The problem at this site on ureidoglycolate hydrolase is how to cover a patch of mixed chemistry. Leucine and isoleucine side chains sit on strands, flanked by charged residues and by loops offering prolines, serine hydroxyls and backbone groups. A binder has to bury the greasy parts without stranding the polar ones.

Target sequence: MSGPEPQIKLIRAENVTVDNFKPYGQLQQAQVDGKEFNDEDAALQLDRGTPRFYIMRLPQRGLSFSTITRHKQVTQCLGAINGEPWYMAVAPPDLSSSRPDVERLKVFRIPGDAFIKMEIGTWHAGPLFDQPHPVSFYNLELSDTNLVDHETYDFSRSDGVTYLIEKEA

Starting design, an 87-residue minibinder: QKPLTFSEFLSLDFDDDDDDDEEQQQKAFNNFAQRYVYYRRNNSSSGSSSSSDKDFEKMQRLAFLLIRFQQNRDYDALDQFKRLLAQ

Predicted structure:
Amino acid sequence: MSGPEPQIKLIRAENVTVDNFKPYGQLQQAQVDGKEFNDEDAALQLDRGTPRFYIMRLPQRGLSFSTITRHKQVTQCLGAINGEPWYMAVAPPDLSSSRPDVERLKVFRIPGDAFIKMEIGTWHAGPLFDQPHPVSFYNLELSDTNLVDHETYDFSRSDGVTYLIEKEA
Amino acid sequence: QKPLTFSEFLSLDFDDDDDDDEEQQQKAFNNFAQRYVYYRRNNSSSGSSSSSDKDFEKMQRLAFLLIRFQQNRDYDALDQFKRLLAQ
């Protein structure tokens, strides 16, 4: 029972909405063709490097996370390519702090026909999913995001915690 | 919605000798993880039976070992999981 094992903390996923995602970024759902550009569209910051838009294939790793990451130079966008629902843990940006605000940490279930834009500095863990096969995602970031713009907080080392996602009711 | 017994929690149909059916194995692991969540949420009564304490301890260790394997591909954790499950 003792030893180096972190405690398992349950965190219940919420179904994402335009409103409940606002502290973390913007949810984008299908719009009728011809709708005019407006402030409901994702506002992107891509000019601090070379934009990179590609398909990222992730292996299945279960619905748990022990680390969380932020990017300071880009509004990263992610969406599933094949209609699969998925999960993202997020905490709101606070660039004056080196730690996520765990009181505002949430897990969202994101439908496979939407994408999210994360604000600069939004802490995130994922994409996570429990389909028994790899899942692929459209990923918009910068060409060097994972090289030079990748800050990680380790809950297990720092707080003795690993999170296990409870799927939504 | 009703609480799982420990016996019901452990009633898994693993085919852990079939390396070519990785998808089936991952499905079983994911089902186990959600079964653990259900057990935690529905069997949290404060009864202090020593049998219940031992069952809860075993379940905690099983869940941790599975998480360690899934996150890091820690095959020592998977081996420990299988041995503990069989006890």
């Amino acid at each position: 029972m003792s030893g180096p094992e972190p405690q398992i903390k349950l965190i219940r996923a919420e179904n994402v909405t335009v409103d409940n995602f606002k502290p973390y970024g913007q949810l984008q759902q299908a719009q009728v063709d011809g709708k005019e550009f407006n402030d409901e569209d994702a506002a992107l910051q891509l000019d601090r490097g070379t934009p990179r838009f590609y398909i990222m294939r992730l292996p299945q790793r279960g619905l748990s996370f022990s680390t969380i990451t932020r990017h300071k130079q880009v509004t990263q966008c992610l969406g599933a390519i094949n209609g699969e629902p998925w999960y993202m843990a997020v905490a709101p940006p606070d660039l004056s702090s080196s730690r996520p605000d765990v009181e505002r940490l949430k897990v969202f279930r994101i439908p496979g026909d939407a994408f999210i834009k994360m604000e600069i500095g939004t802490w995130h863990a994922g994409p996570l999913f429990d389909q028994p096969h790899p899942v692929s995602f459209y990923n918009l970031e910068l060409s060097d995001t994972n090289l030079v713009d990748h800050e990680t907080y380790d809950f297990s080392r720092s707080d003795g915690v690993t999170y296990l996602i409870e799927k939504e009711a | 919605q009703k609480p799982l017994t420990f016996s019901e929690f452990l009633s898994l149909d693993f085919d852990d000798d079939d390396d070519d059916d990785e998808e089936q194995q991952q499905k079983a692991f994911n089902n186990f993880a959600q079964r653990y969540v259900y057990y935690r949420r529905n069997n949290s009564s404060s009864g202090s039976s020593s049998s219940s304490d031992k069952d809860f301890e075993k379940m905690q260790r099983l869940a941790f070992l599975l998480i360690r394997f899934q996150q890091n591909r820690d095959y020592d954790a998977l081996d420990q999981f299988k041995r503990l499950l069989a006890q």

The structures here are modeled, so every effect on binding is a prediction, not a measurement. The binder meets the target with helices 2 and 3. Each trial changes the parent, meaning the best design so far, and all changes are in the binder.

Trial 1 makes I67L, and predicted binding drops sharply. In the parent, I67 on helix 3 packs against target I8, S64 and L164, while the variant has no reliable bound model. Leucine is just as large and greasy but branches one carbon farther out, so shape probably matters here.

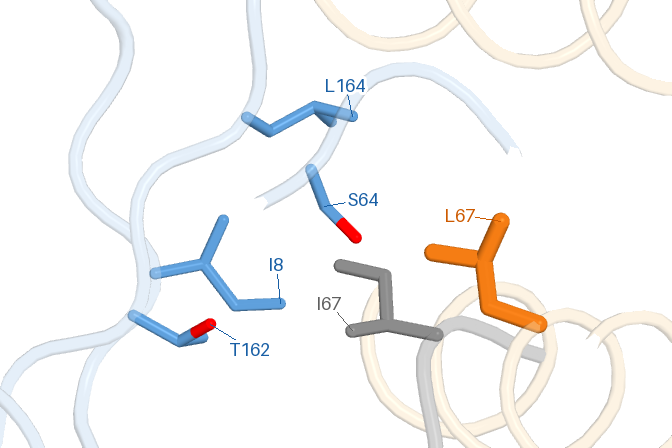
I67L overlaid on the parent's pose near target I8, S64 and L164, with the old side chain gray, the new one orange and target residues blue. The close-ups each come from a single predicted structure, whose polar contacts are dashed; only those that persist from model to model count as bonds in the text.

For trial 2, V37L, we'd expect much weaker binding than the parent's. V37 on helix 2 rests against target L10, L164 and E166. With leucine, the complex can't be placed with confidence, which suggests little room for an extra carbon.

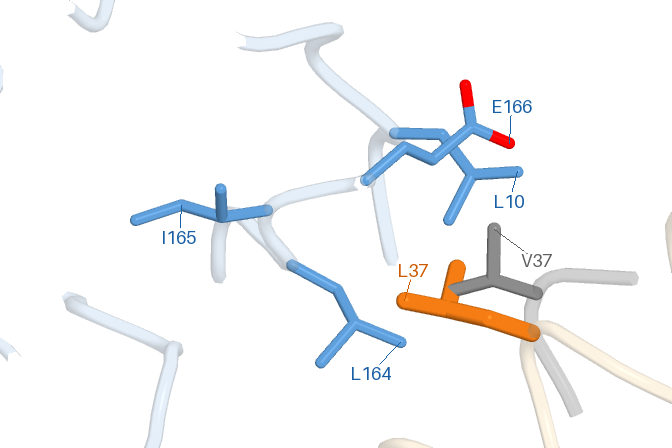
V37L beside target L10, L164 and E166.

When Q34R+R40W+R41K+Q71Y is introduced in trial 3, the predicted complex is far weaker, and its geometry uncertain. In the parent, Q34 and R40 hydrogen-bond to the backbone of target I165 and I8, respectively. R41 forms a salt bridge with target E166, and Q71 hydrogen-bonds to target S64, S66 and T162. With all these polar links disturbed together, we can't single out a culprit.

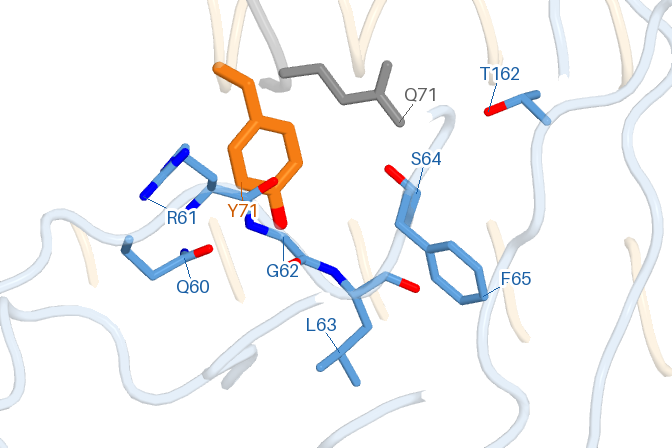
Q71Y overlaid on the parent's pose near target R61, S64, F65 and T162.

Trial 4 builds A63S from the parent and gives a weaker predicted binder. A63 on helix 3 only grazes target I8, and serine makes no lasting contact. A new hydrogen bond from binder R73 to the target Q60 backbone doesn't compensate. Serine may suit this greasy neighbor, or the helix itself, less well than alanine.

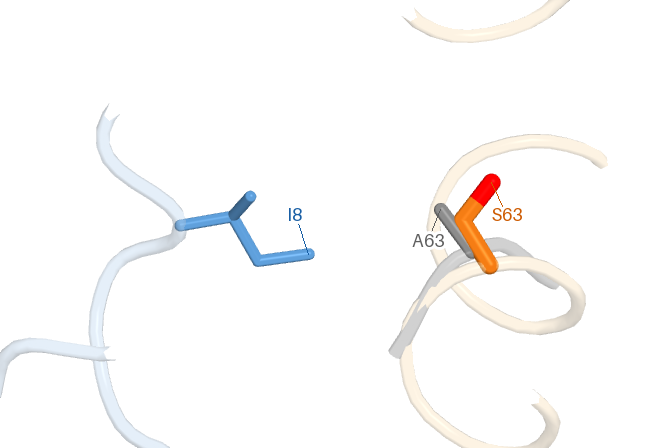
A63S next to target I8.

With E23P+Q26F+R41A+E57N in trial 5, predicted binding falls a long way, and no convincing pose remains. E23 and Q26 on helix 2 both lie against target P132 in the parent, whereas E57 has no steady contact. Proline could distort the helix and alanine can't keep the salt bridge to target E166, but neither effect is isolated.

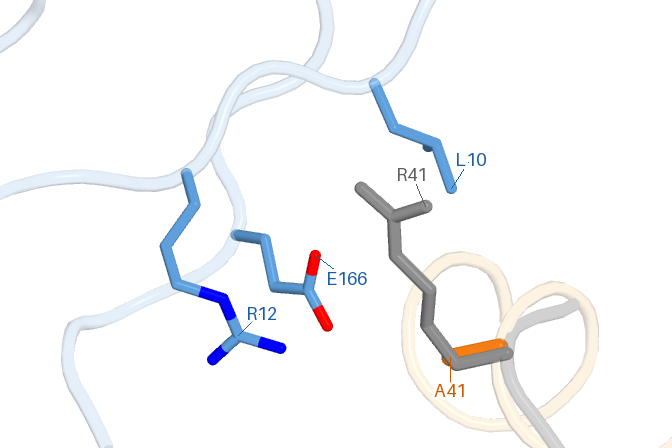
R41A facing target L10, R12 and E166.

Trial 6 is I67N, which we'd expect to bind far less well than the parent. No dependable model of the complex emerges. Asparagine puts an amide where isoleucine covered target I8 and L164. Together with I67L, that suggests this spot needs both nonpolar character and a particular shape.

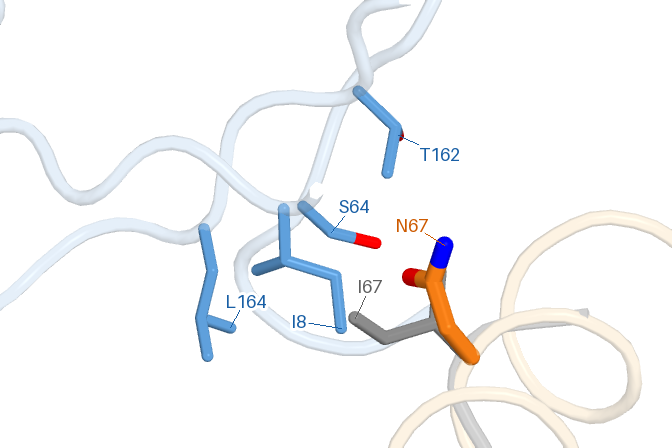
I67N overlaid on the parent's pose near target I8, S64 and L164.

Once V37H goes in for trial 7, the modeled complex is much weaker, with no settled pose. A polar ring replaces the small valine that sat against target L10 and L164. Histidine and leucine differ chemically but are both larger than valine, so crowding is the simplest shared explanation.

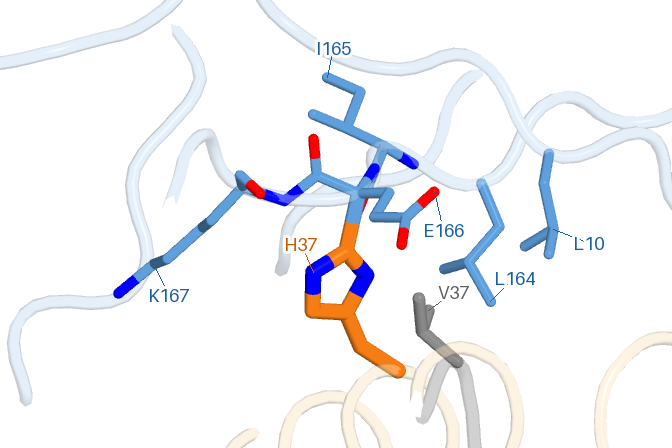
V37H among target L10, L164 and E166.

The trial 8 variant carries Q26M+Y36Q+R41K+Q70E and is predicted to be the weaker binder by far. Its placement is unresolved. Y36Q removes the helix 2 ring covering target I8 and L164, a plausible cost. However, the side chains facing target P132 and E166 change too, as does Q70, which skims the target's Q60–G62 loop.

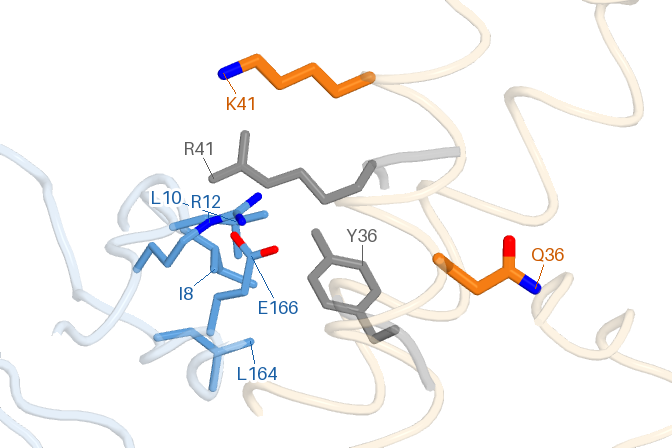
R41K and Y36Q overlaid on the parent's pose near target I8, L10, L164 and E166.

Trial 9 makes Q26L, and predicted binding goes up. Glutamine packed against target P132, while leucine keeps that contact and adds target Q60. A proline ring offers hydrocarbon surface and no hydrogen-bond donor, so a nonpolar, helix-friendly side chain is probably the better partner. This variant becomes the parent.

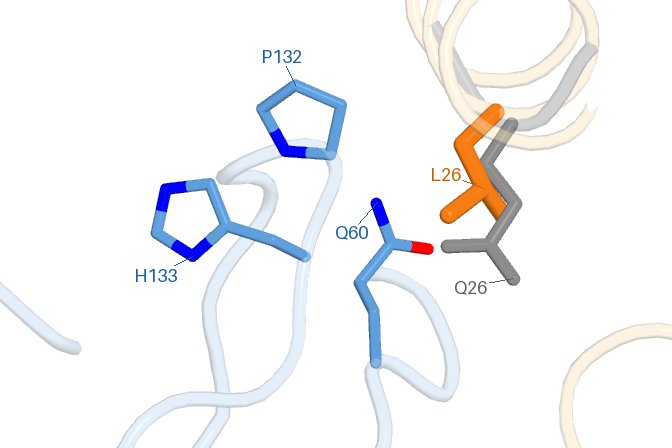
Q26L beside target Q60, P132 and H133.

For Y38R in trial 10, we'd expect binding on par with the parent's. Although position 38 is on helix 2, right after V37, neither tyrosine nor arginine holds a contact with the target. That likely explains why such a different side chain is tolerated. The change isn't kept.

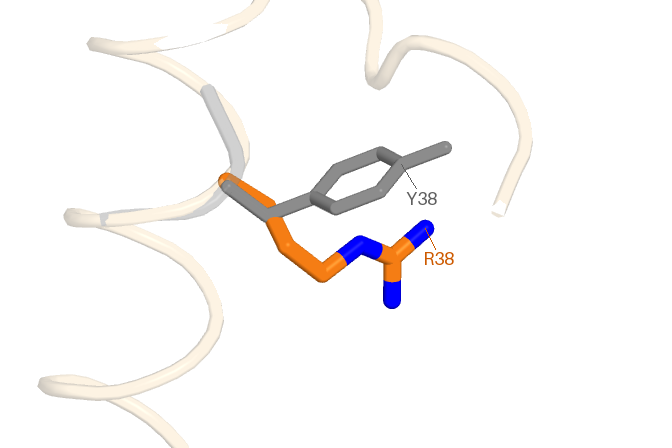
Y38R, with no target residue close enough to be drawn.

When trial 11 introduces N30R+Q34W+R41K+Q71W, the predicted complex is much weaker and can't be positioned reliably. In the parent, N30 hydrogen-bonds to target Q60 and the D130 backbone, and Q71 to target S64 and S66. Q34 now only brushes the target. Bulky replacements may disrupt those short polar links, though the change to the salt-bridging R41 could also contribute.

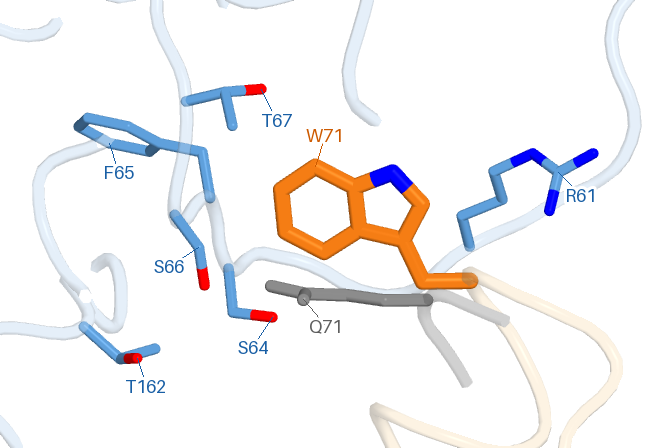
Q71W overlaid on the parent's pose near target S64, S66 and T162.

Trial 12 builds F9T+K27R+N43Y+F64H from the parent and gives a stronger predicted binder. Positions 9 (helix 1) and 43 (a loop) have no steady target contact before or after, and R27 packs on target P132 as lysine did. On helix 3, F64 lay against target E5 and P6, whereas H64 packs against E5 and I8 and hydrogen-bonds to the P6 backbone.

Binder Q71 also picks up target F65 and regains its bond to T162, while binder R73 comes near the like-charged target R61. Histidine's ability to both pack and hydrogen-bond is an appealing explanation, but it isn't tested alone. All four changes carry forward into the new parent.

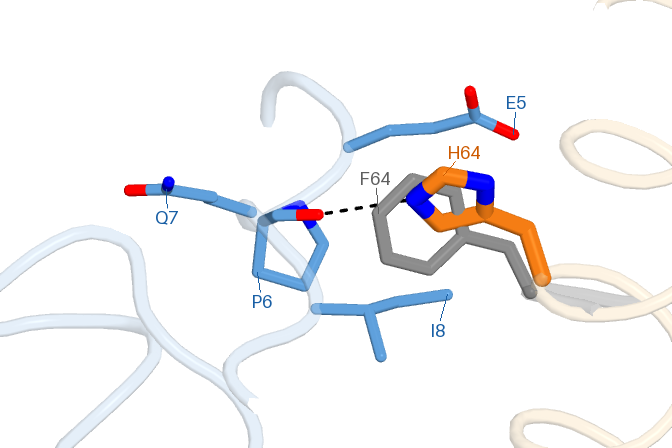
F64H alongside target E5, P6 and I8.

With E23D+L26G+I67P+R73V in trial 13, predicted binding drops steeply, leaving no trustworthy pose. Glycine gives up leucine's packing on target Q60 and P132, and proline risks kinking helix 3 where it meets target I8. Shortening E23 beside target P132 and replacing R73 beside target R61 may matter as well.

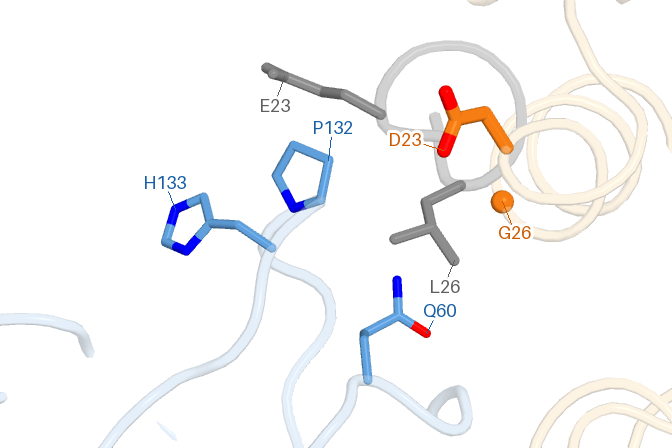
L26G and E23D overlaid on the parent's pose near target Q60, P132 and H133.

For R41N alone, in trial 14, we'd expect weaker binding than the parent's. Arginine packs against target L10 and E166 and forms a salt bridge with E166, despite the positive target R12 nearby. Asparagine keeps only a hydrogen bond to E166, and binder R73 loses its packing on target R61. Arginine's reach and charge appear to outweigh any repulsion from R12.

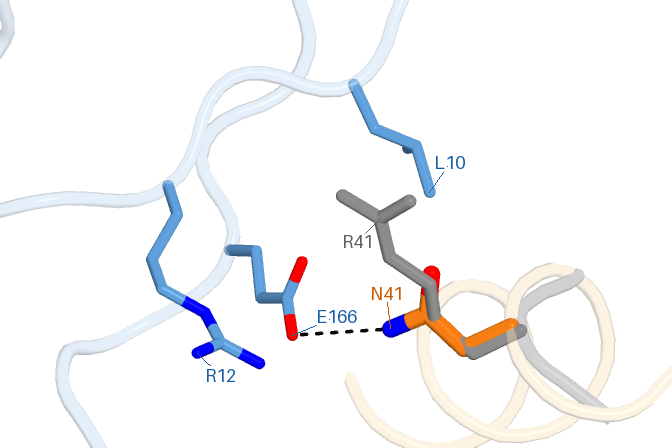
R41N facing target L10, R12 and E166.

When R40K+I67F+Q71H+R73G goes in for trial 15, the modeled complex is far weaker and its arrangement unclear. Lysine may not reproduce R40's bond to the target I8 backbone, and phenylalanine adds bulk at the sensitive position 67. Histidine may miss Q71's polar partners, while glycine gives up R73's packing on target R61. The separate costs are unknown.

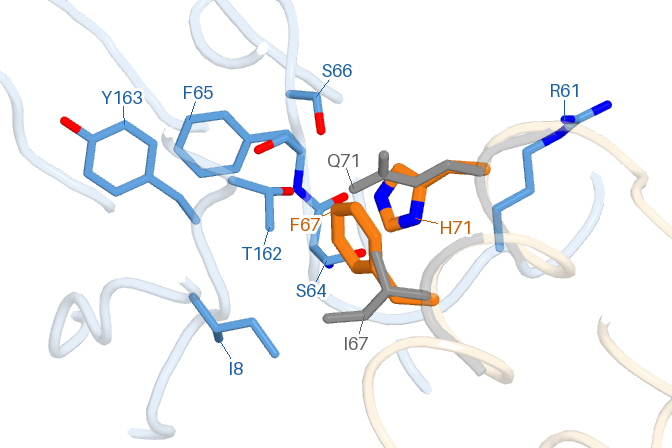
Q71H and I67F overlaid on the parent's pose near target I8, S64, S66 and T162.

Trial 16 builds E23V+R40W+R41W+Q70Y from the parent, and it is predicted to bind much more weakly. Again no clear pose results. Both arginines lie over target L10, but tryptophan can't replace the salt bridge to E166 and may be too bulky here. The changes facing target P132 and R61 prevent firm attribution.

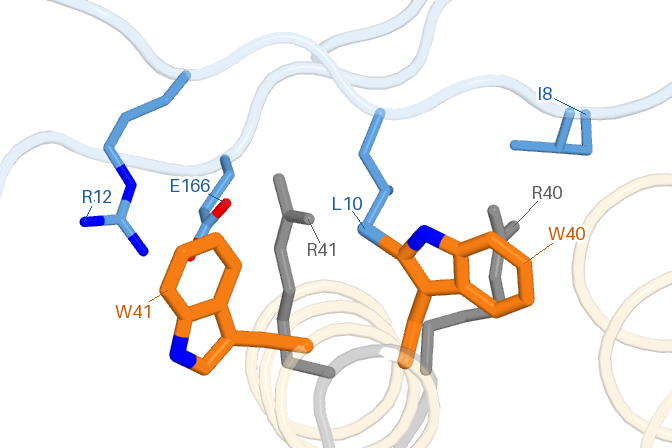
R41W and R40W near target I8, L10, R12 and E166.

Trial 17 makes Y36H+R41K+Q70Y+Q71G, and predicted binding falls heavily, with no credible bound model. Glycine removes the amide that reaches target S64, S66 and T162, and histidine offers target I8 and L164 a smaller, more polar ring. The tyrosine facing target R61 may contribute too. R41K only ever appears alongside other changes, so its own effect remains open.

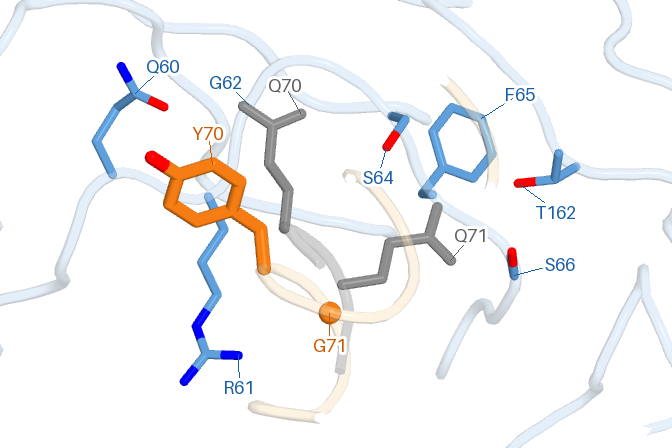
Q71G and Q70Y overlaid on the parent's pose near target R61, S64, S66 and T162.

The best design overall is the trial 12 variant, which differs from the start by F9T+Q26L+K27R+N43Y+F64H. It is predicted to bind far better than the starting design, with a confidently modeled interface.

Final sequence: QKPLTFSETLSLDFDDDDDDDEEQQLRAFNNFAQRYVYYRRNYSSSGSSSSSDKDFEKMQRLAHLLIRFQQNRDYDALDQFKRLLAQ

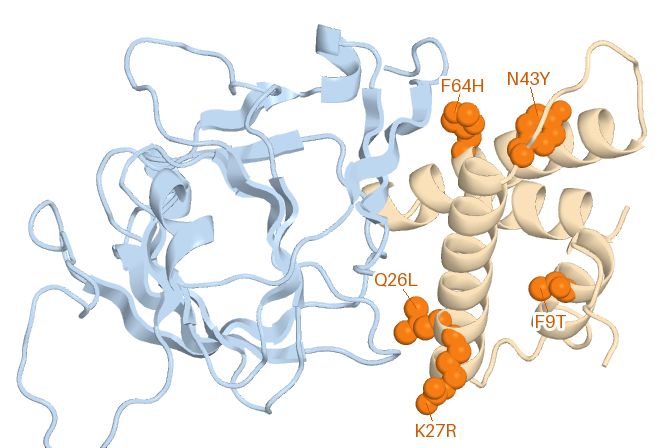
The whole final complex, with the target pale blue, the binder pale orange and side chains that differ from the start as orange spheres.

For this target, the predictions favor closely fitted nonpolar packing over its I8, L10 and L164, supplied by binder Y36, V37 and I67. Single changes support keeping the beta-branched residues at 37 and 67, where even leucine is costly. They also favor leucine at 26 against target P132, alanine over serine at 63, and a long, positive arginine at 41 reaching target E166.

Around that core, the best model uses hydrogen bonds: N30 to target Q60 and D130, R40 to the I8 backbone, H64 to the P6 backbone, and Q71 to S64, S66 and T162. These preferences, like Y36, are less certain because the positions only change in groups. The predictions argue against added bulk at 37, a different shape or a polar group at 67, a short neutral residue at 41, and replacing several of these anchors at once.